Q: The target is UPF0311 protein GWP63_02515 from Halieaceae, with this sequence: MNLVQEFILTGYLKDPMPVGSGPIGTRMYFEVKEGGRIEGERINATILGGGEWALMGPDGFIRVDVRLQAETDDGAFLYVQYVGLLEMNEPVQNALGNRVGTTFEETYFYTNPRIETGDERYAWLNTTFFIGQGHVLPDLGVEYRVWRPA

The starting design is a 93-residue minibinder: SNFTEEDVKGYGRVDIIFDDPDLDEKTAYNRVNAFLFELSFAVPKGKKFYIRESRSGDEIRHDVYVPKEIVDKAEELAEKVKEDYGAEVEVER

Folding the sequences together gives this model.
């Protein structure tokens, strides 16, 4: 199987609302700021907002569940949804706690983005399976390289 | 984390201590992950916290340095580790 990179997705989170530690795990909700980007050769869009539900399990992994709305530069609206798995290792702990970034090499962060639109110019998004590889940016940012199988 | 005595000047400290000869450092770190996750977002904007892990014999320690204004919150979060895993918790205000 070959992977083709389609775009980079950059998002920024507001400070969380701590749901806290319950019987399922420790949950945080993060509102997603407007202004992040999807940038690639076939798609360029601005993130309009959304939410991230993050769950820390007892195994040291944060499980994210994310919903985003975006608008392409030429006016198509997109629904973006993904889940993901982020290892809470020392670089990631430092990034979250001290609002710094990580490199891709030290970050185990993978997602399965799905993108929907009714706009025929971007209909290929509806039938494409994506794989994201992420790392943390300063100030609660995230950046993904987003790939598709070919 | 790398930090100096100057970085933590005026800070409080919450120490989470496991005394278990069969416990390895990775498992011990995983046991404090929920605490670290919540603590990461309790720190006042523009400030940092610091952690030092050490092992001496059967004892694994996570010494967590926090701004004084959140020592009570850090202690509260650390009590969950005590409840879930039997850790000892020490506090220096």
């Amino acid at each position: 199987m070959n992977l083709v990179q389609e775009f980079i997705l950059t998002g920024y989170l507001k400070d969380p609302m701590p749901v806290g530690s319950g019987p399922i795990g420790t949950r945080m909700y993060f509102e997603v700021k407007e202004g992040g980007r999807i940038e690639g050769e076939r798609i360029n869009a601005t993130i309009l907002g959304g939410g991230e539900w993050a769950l820390m399990g007892p195994d040291g992994f944060i499980r994210v569940d994310v919903r985003l709305q975006a608008e392409t530069d030429d006016g198509a609206f997109l629904y973006v949804q993904y889940v993901g798995l982020l290892e809470m290792n020392e670089p990631v702990q430092n990034a979250l706690g001290n609002r710094v970034g990580t490199t891709f090499e030290e970050t185990y962060f993978y997602t399965n983005p799905r993108i929907e639109t009714g706009d025929e110019r971007y209909a290929w998004l509806n039938t494409t399976f994506f794989i994201g590889q992420g790392h943390v940016l300063p100030d609660l940012g995230v950046e993904y390289r987003v790939w598709r199988p070919a | 984390s790398n930090f100096t005595e100057e970085d933590v000047k005026g800070y409080g400290r919450v120490d989470i201590i496991f005394d278990d000869p069969d416990l390895d450092e990775k498992t011990a770190y995983n046991r404090v992950n929920a605490f670290l996750f919540e603590l990461s977002f309790a720190v006042p904007k523009g400030k940092k916290f610091y952690i030092r892990e050490s092992r001496s014999g059967d004892e694994i320690r996570h010494d967590v340095y926090v701004p004084k204004e959140i020592v009570d919150k850090a202690e509260e979060l650390a009590e969950k580790v005590k409840e879930d895993y039997g850790a000892e918790v020490e506090v220096e205000r």

How does it sit on the target?

A: Every structure and outcome here is computed from models of the pair, not measured. The binder's first helix supplies most of the interface. Its Phe37 lies among the target's Thr26, Met28, Met56, Ile62, Met88 and Leu96, while its Phe41 covers a neighbouring patch around target Pro16 and Phe30. On the binder's second strand, Phe49 meets a target helix at Gln93, Gly97 and Asn98.

Q: Taking the best design so far as the baseline, does N33D/A34V lose or gain affinity?

A: It loses predicted affinity. Binder Asp33 keeps target Met56 and hydrogen bonds to the Gly60 backbone, but gives up Met88. Val34 rests on target Thr26, which alanine only grazed. The binder's Phe37 and Phe41 also lose target Leu96 and Leu140, respectively, so poorer hydrophobic packing may outweigh the new bond.

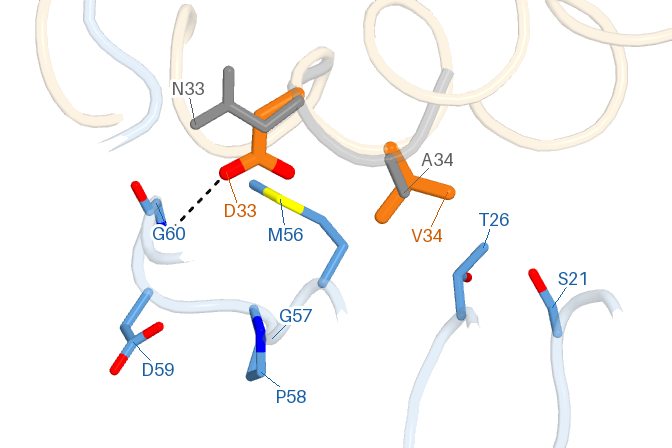
N33D/A34V near target Thr26, Met56 and Gly60, with old side chains gray, new ones orange and target residues blue. Throughout, dashed lines are the polar contacts of just the one model drawn; the text counts only contacts that most of the models share.

Q: Give me a call on N33S: keep, cut, or indifferent?

A: Keep; predicted binding improves, making this the baseline. Binder Ser33 stays against target Met56 but no longer reaches Met88. The binder's Asn30 picks up target Asp59, while Phe37 leaves target Thr26. A smaller side chain may let the helix settle better, though the contacts give no clear reason.

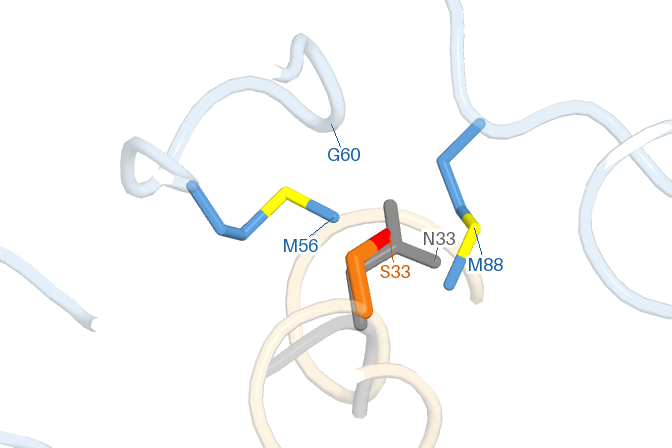
N33S beside target Met56, Gly60 and Met88.

Q: I'm deciding whether to order Y29W/L36F. Does it bind better or worse than the baseline?

A: Better, by prediction, and both substitutions carry forward. Binder Trp29 keeps tyrosine's packing against target Asn89 and Glu90, adds Gln93, and hydrogen bonds to the backbone of Met88 instead of Asn89. Phe36 lies against target Gln93, as leucine did. The larger rings plausibly cover this surface more fully, but neither can take sole credit.

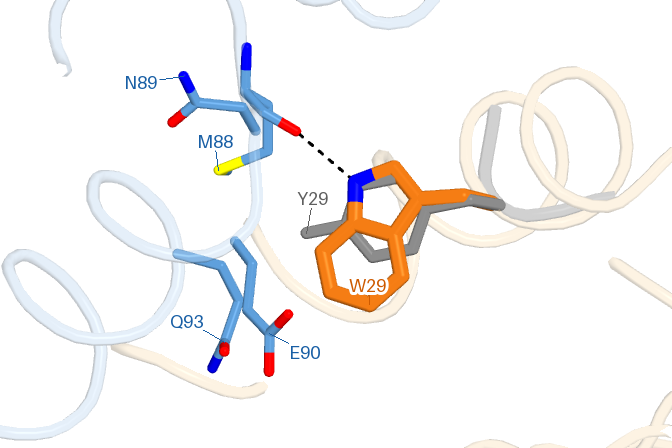
Y29W with target Met88, Asn89, Glu90 and Gln93.

Q: Does the W29F variant retain less affinity than the baseline?

A: Yes, it is expected to retain less. Lacking the indole NH, binder Phe29 cannot hydrogen bond to the target's Met88 backbone, and it also loses Gln93. Bonds from the binder's backbone to target Glu90 and Asn98 disappear too. Tryptophan's reach and donor both seem useful in this baseline.

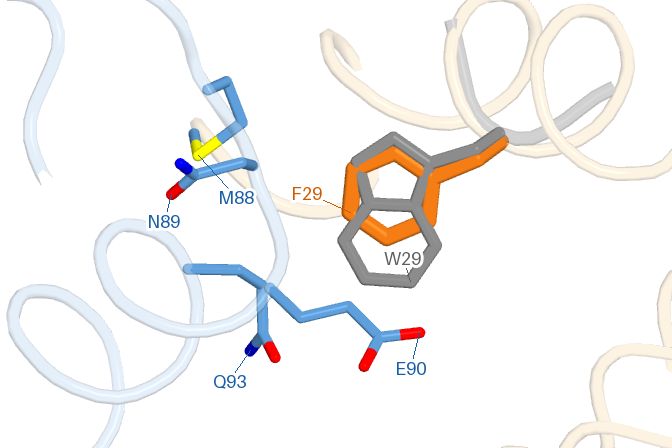
W29F alongside target Met88, Asn89, Glu90 and Gln93.

Q: Does S33I/F37M favour binding or disfavour it?

A: It strongly disfavours modelled binding. Binder Ile33 adds contact with target Gly60, but Met37 loses the target's Phe30, Met88 and Leu96. A flexible chain probably fills this hydrophobic patch less well than a ring, although the bulkier residue at 33 may contribute.

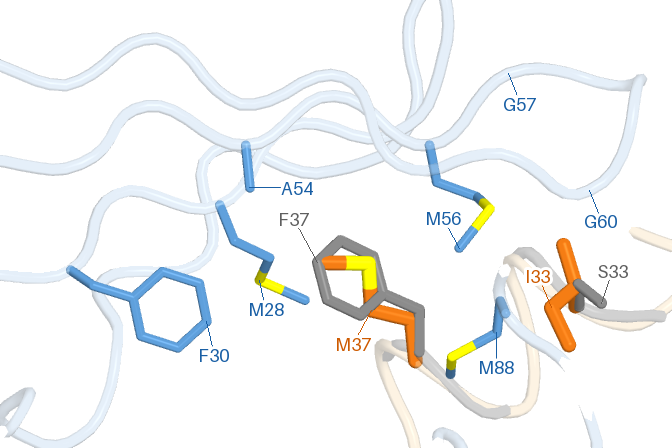
S33I/F37M among target Met28, Phe30, Met56, Gly60 and Met88.

Q: Could you tell me whether F36S/E38H loses or gains affinity?

A: It loses a great deal of predicted affinity. Binder Ser36 hardly reaches target Gln93, and the binder's Ile51 loses that residue too. His38 keeps glutamate's packing against target Thr26 and Met28 but drops its hydrogen bond to Ser21. Either loss could matter.

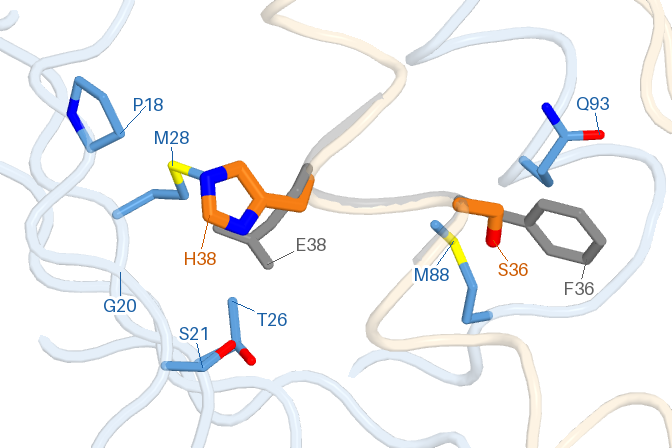
F36S/E38H with target Ser21, Thr26, Met28 and Gln93.

Q: Keep, cut, or indifferent on N30F/A34S?

A: Cut; predicted binding is far worse. In the baseline, binder Asn30 sits against target Asp59 and Gly60 and hydrogen bonds to the Asp59 backbone. Phenylalanine's side chain cannot make that bond, but the variant has no reliably modelled placement, so the cause is uncertain.

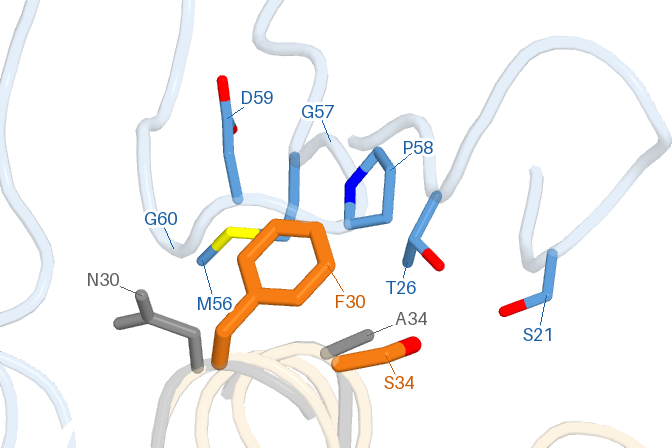
N30F/A34S laid onto the baseline's pose, near target Thr26, Met56, Asp59 and Gly60.

Q: If I order S1R/F37S, should I expect better or worse binding?

A: Much worse, according to the prediction. Binder Arg1 keeps a backbone hydrogen bond to target Glu90 and adds contact with Asn94. Ser37, however, only brushes the target's Met28, Met56 and Met88, and binder Ser40 loses target Leu96 and Arg99. Vacating the hydrophobic patch is the likelier cause, though the substitutions come together.

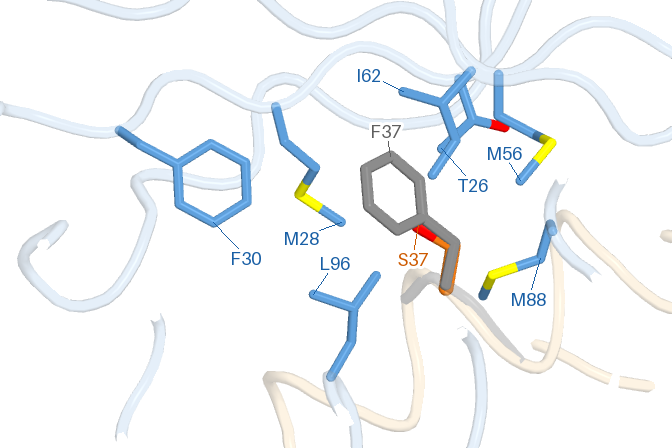
F37S facing target Met28, Phe30, Met56, Ile62, Met88 and Leu96.

Q: Does F49H/I51W retain less affinity than the baseline?

A: No, it is predicted to hold more and becomes the baseline. Binder His49 keeps its backbone bond to target Asn98 and adds side-chain hydrogen bonds to Gln93 and Asn98. Where isoleucine touched just target Gln93, Trp51 also covers Glu90 and Asn94 and hydrogen bonds to Glu90. Rings with polar nitrogens appear to suit this polar helix face.

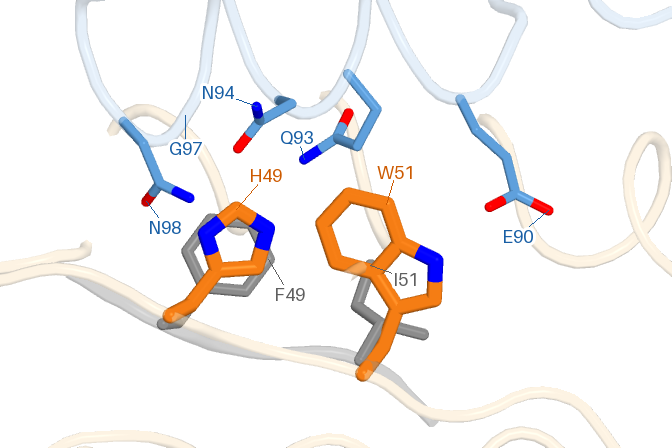
F49H/I51W against target Glu90, Gln93, Asn94, Gly97 and Asn98.

Q: Is binding favoured or disfavoured by F41S?

A: Neither, it seems from the prediction, so the baseline stands. Binder Ser41 keeps target Pro16 and Met28, adds Pro18, and loses Phe30, Arg99 and Leu140. The binder's Glu38 also loses its bond to target Ser21. Despite its broad contact, the ring at 41 apparently contributes little.

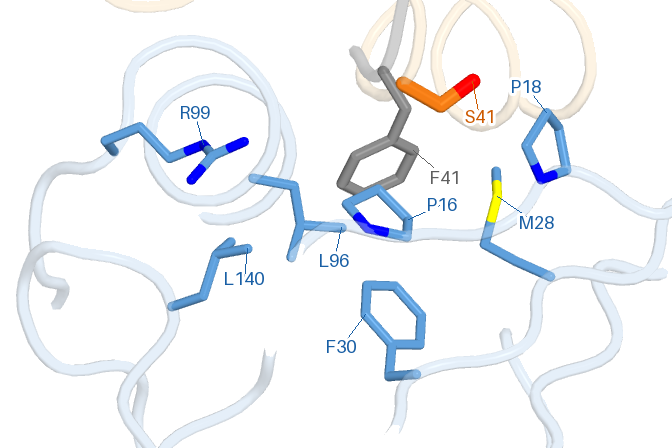
F41S near target Pro16, Pro18, Met28, Phe30, Arg99 and Leu140.

Q: Does W29N/S40H gain or lose affinity relative to the baseline?

A: It loses computed affinity. Binder Asn29 makes no lasting contact, giving up tryptophan's hold on target Met88, Asn89, Glu90 and Gln93. His40 trades serine's hydrogen bond to target Gln93 for wider packing and a backbone bond to Arg99. Those additions may be too little to replace the indole.

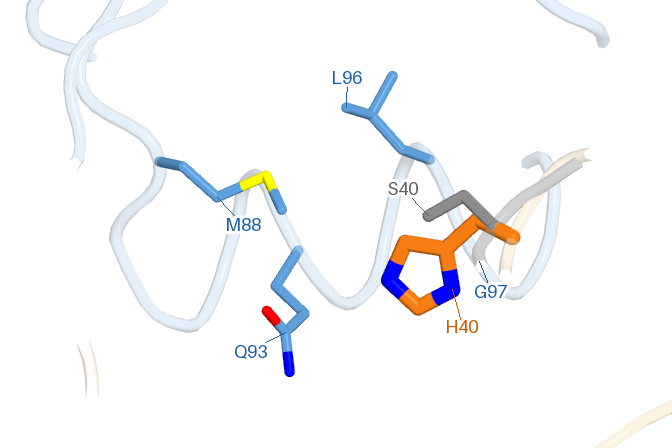
S40H beside target Gln93, Leu96 and Gly97.

Q: What's your call on S40I/K48A: keep, cut, or indifferent?

A: Indifferent; predicted binding is flat, and neither is carried forward. Binder Ile40 lies against target Gln93, Leu96 and Gly97 without serine's hydrogen bond, while Ala48 largely loses lysine's contact with target Asn98. The effects may cancel, or both positions may be tolerant.

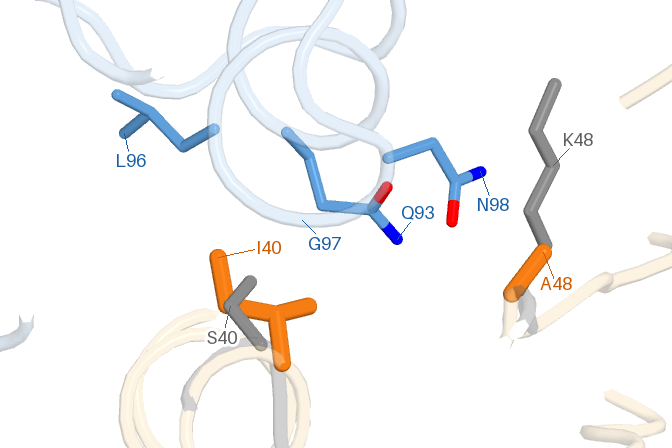
S40I/K48A with target Gln93, Leu96, Gly97 and Asn98.

Q: I'm considering ordering N30R/E53R. Does it bind better or worse?

A: Neither; it is predicted to be about the same, so the baseline stays. Binder Arg30 preserves the bond to the target's Asp59 backbone but leaves Gly60. Arg53 replaces a like-charge pairing with target Glu90 by a salt bridge. Meanwhile binder Lys26 loses its bridge to target Glu87, possibly offsetting that.

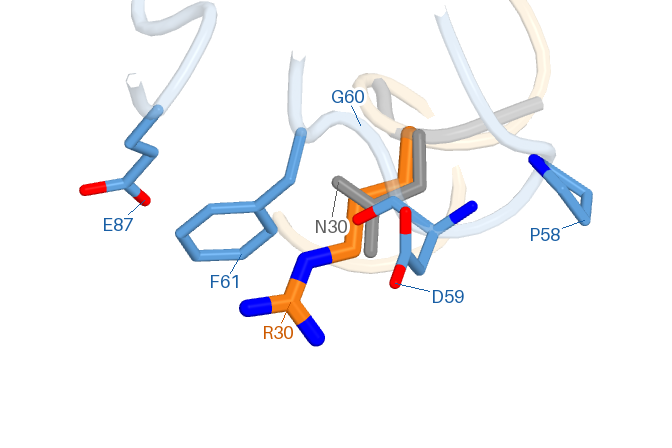
N30R near target Asp59, Gly60 and Glu87.

Q: Does F36R/E53R hold less affinity than the baseline?

A: No, it holds more in the models and is the new baseline. Binder Arg36 keeps contact with target Gln93, hydrogen bonds to it, and adds both packing on Met88 and a bond to that residue's backbone, which binder Trp29 relinquishes. Arg53 again bridges to target Glu90, and binder Lys26 again loses target Glu87. Since N30R/E53R is neutral, Arg36 looks important, though it is not tested alone.

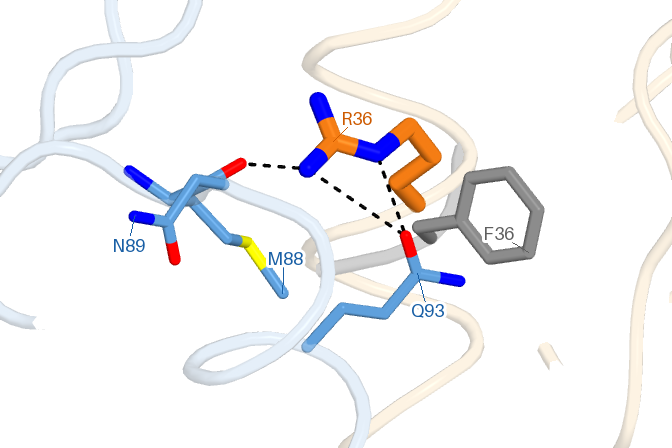
F36R with target Met88, Asn89 and Gln93.

Q: Does F37L/E38R favour or disfavour binding?

A: It disfavours predicted binding. Binder Leu37 keeps the target's Met28, Met56 and Met88 but falls short of Thr26 and Ile62. Arg38 touches target Thr26, as glutamate did. Incomplete filling of the patch is a plausible explanation, although the charge reversal cannot be excluded.

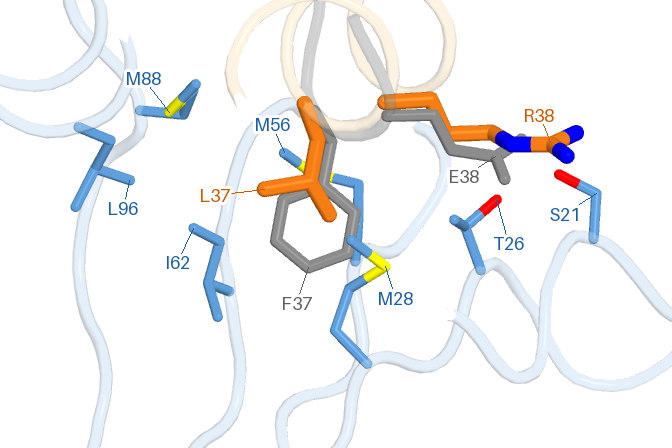
F37L/E38R among target Thr26, Met28, Met56, Ile62 and Met88.

Q: Could you say whether H49L loses or gains affinity?

A: It loses heavily in predicted affinity. Binder Leu49 retains the backbone bond to target Asn98, but the side-chain bonds to Gln93 and Asn98 and the contact with Gly97 vanish. The binder's Trp51 also parts from target Glu90. This lone substitution suggests that histidine both binds directly and helps position the strand.

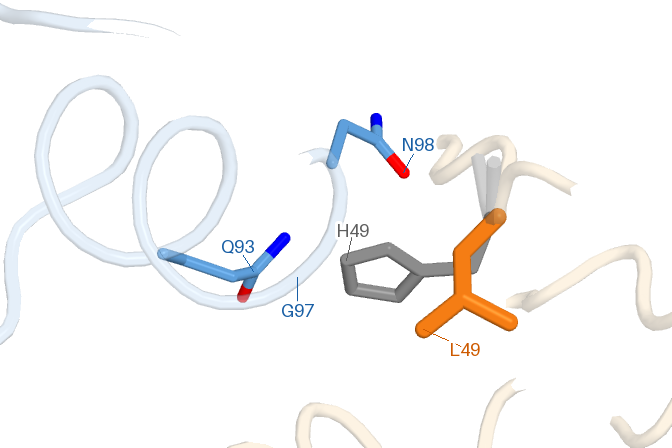
H49L beside target Gln93, Gly97 and Asn98.

Q: Which design comes out best overall?

A: The one carrying Y29W/N33S/L36R/F49H/I51W/E53R relative to the start. Its predicted binding is far better, and its interface is modelled with confidence. The sequence is: SNFTEEDVKGYGRVDIIFDDPDLDEKTAWNRVSAFRFELSFAVPKGKKHYWRRSRSGDEIRHDVYVPKEIVDKAEELAEKVKEDYGAEVEVER

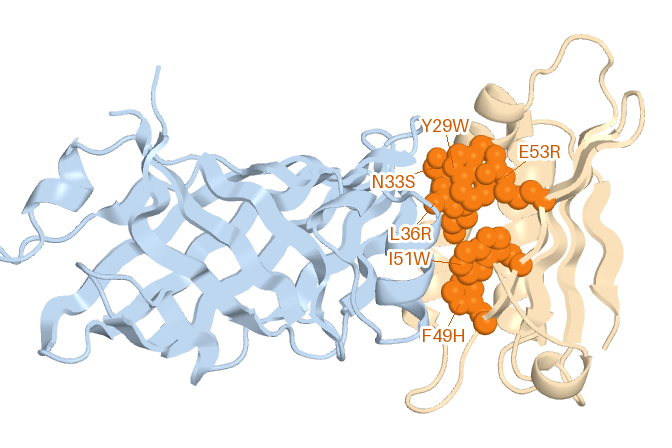
The final complex, with the target pale blue, the binder pale orange and side chains that differ from the start as orange spheres.

Q: What does this target want from a binder?

A: The predictions favour a hydrophobic anchor beside a polar network. Binder Phe37 supplies the anchor against target Met28, Met56, Ile62 and Met88. Every variant replacing it fares worse, though each includes another substitution. Along the target's stretch from Met88 to Asn98, the models prefer side chains able both to pack and to hydrogen bond: binder Trp29, Arg36, His49 and Trp51, with Arg53 opposite target Glu90. Single substitutions directly support Trp29, His49 and a small serine at 33.

Binder position 41 appears tolerant, as 40 and 48 may be. The predictions argue against shrinking the ring at 29 or putting leucine at 49. With less certainty, because the evidence comes from paired substitutions, they also advise against losing the ring at 37, a short side chain at 36, isoleucine or aspartate at 33, and phenylalanine at 30.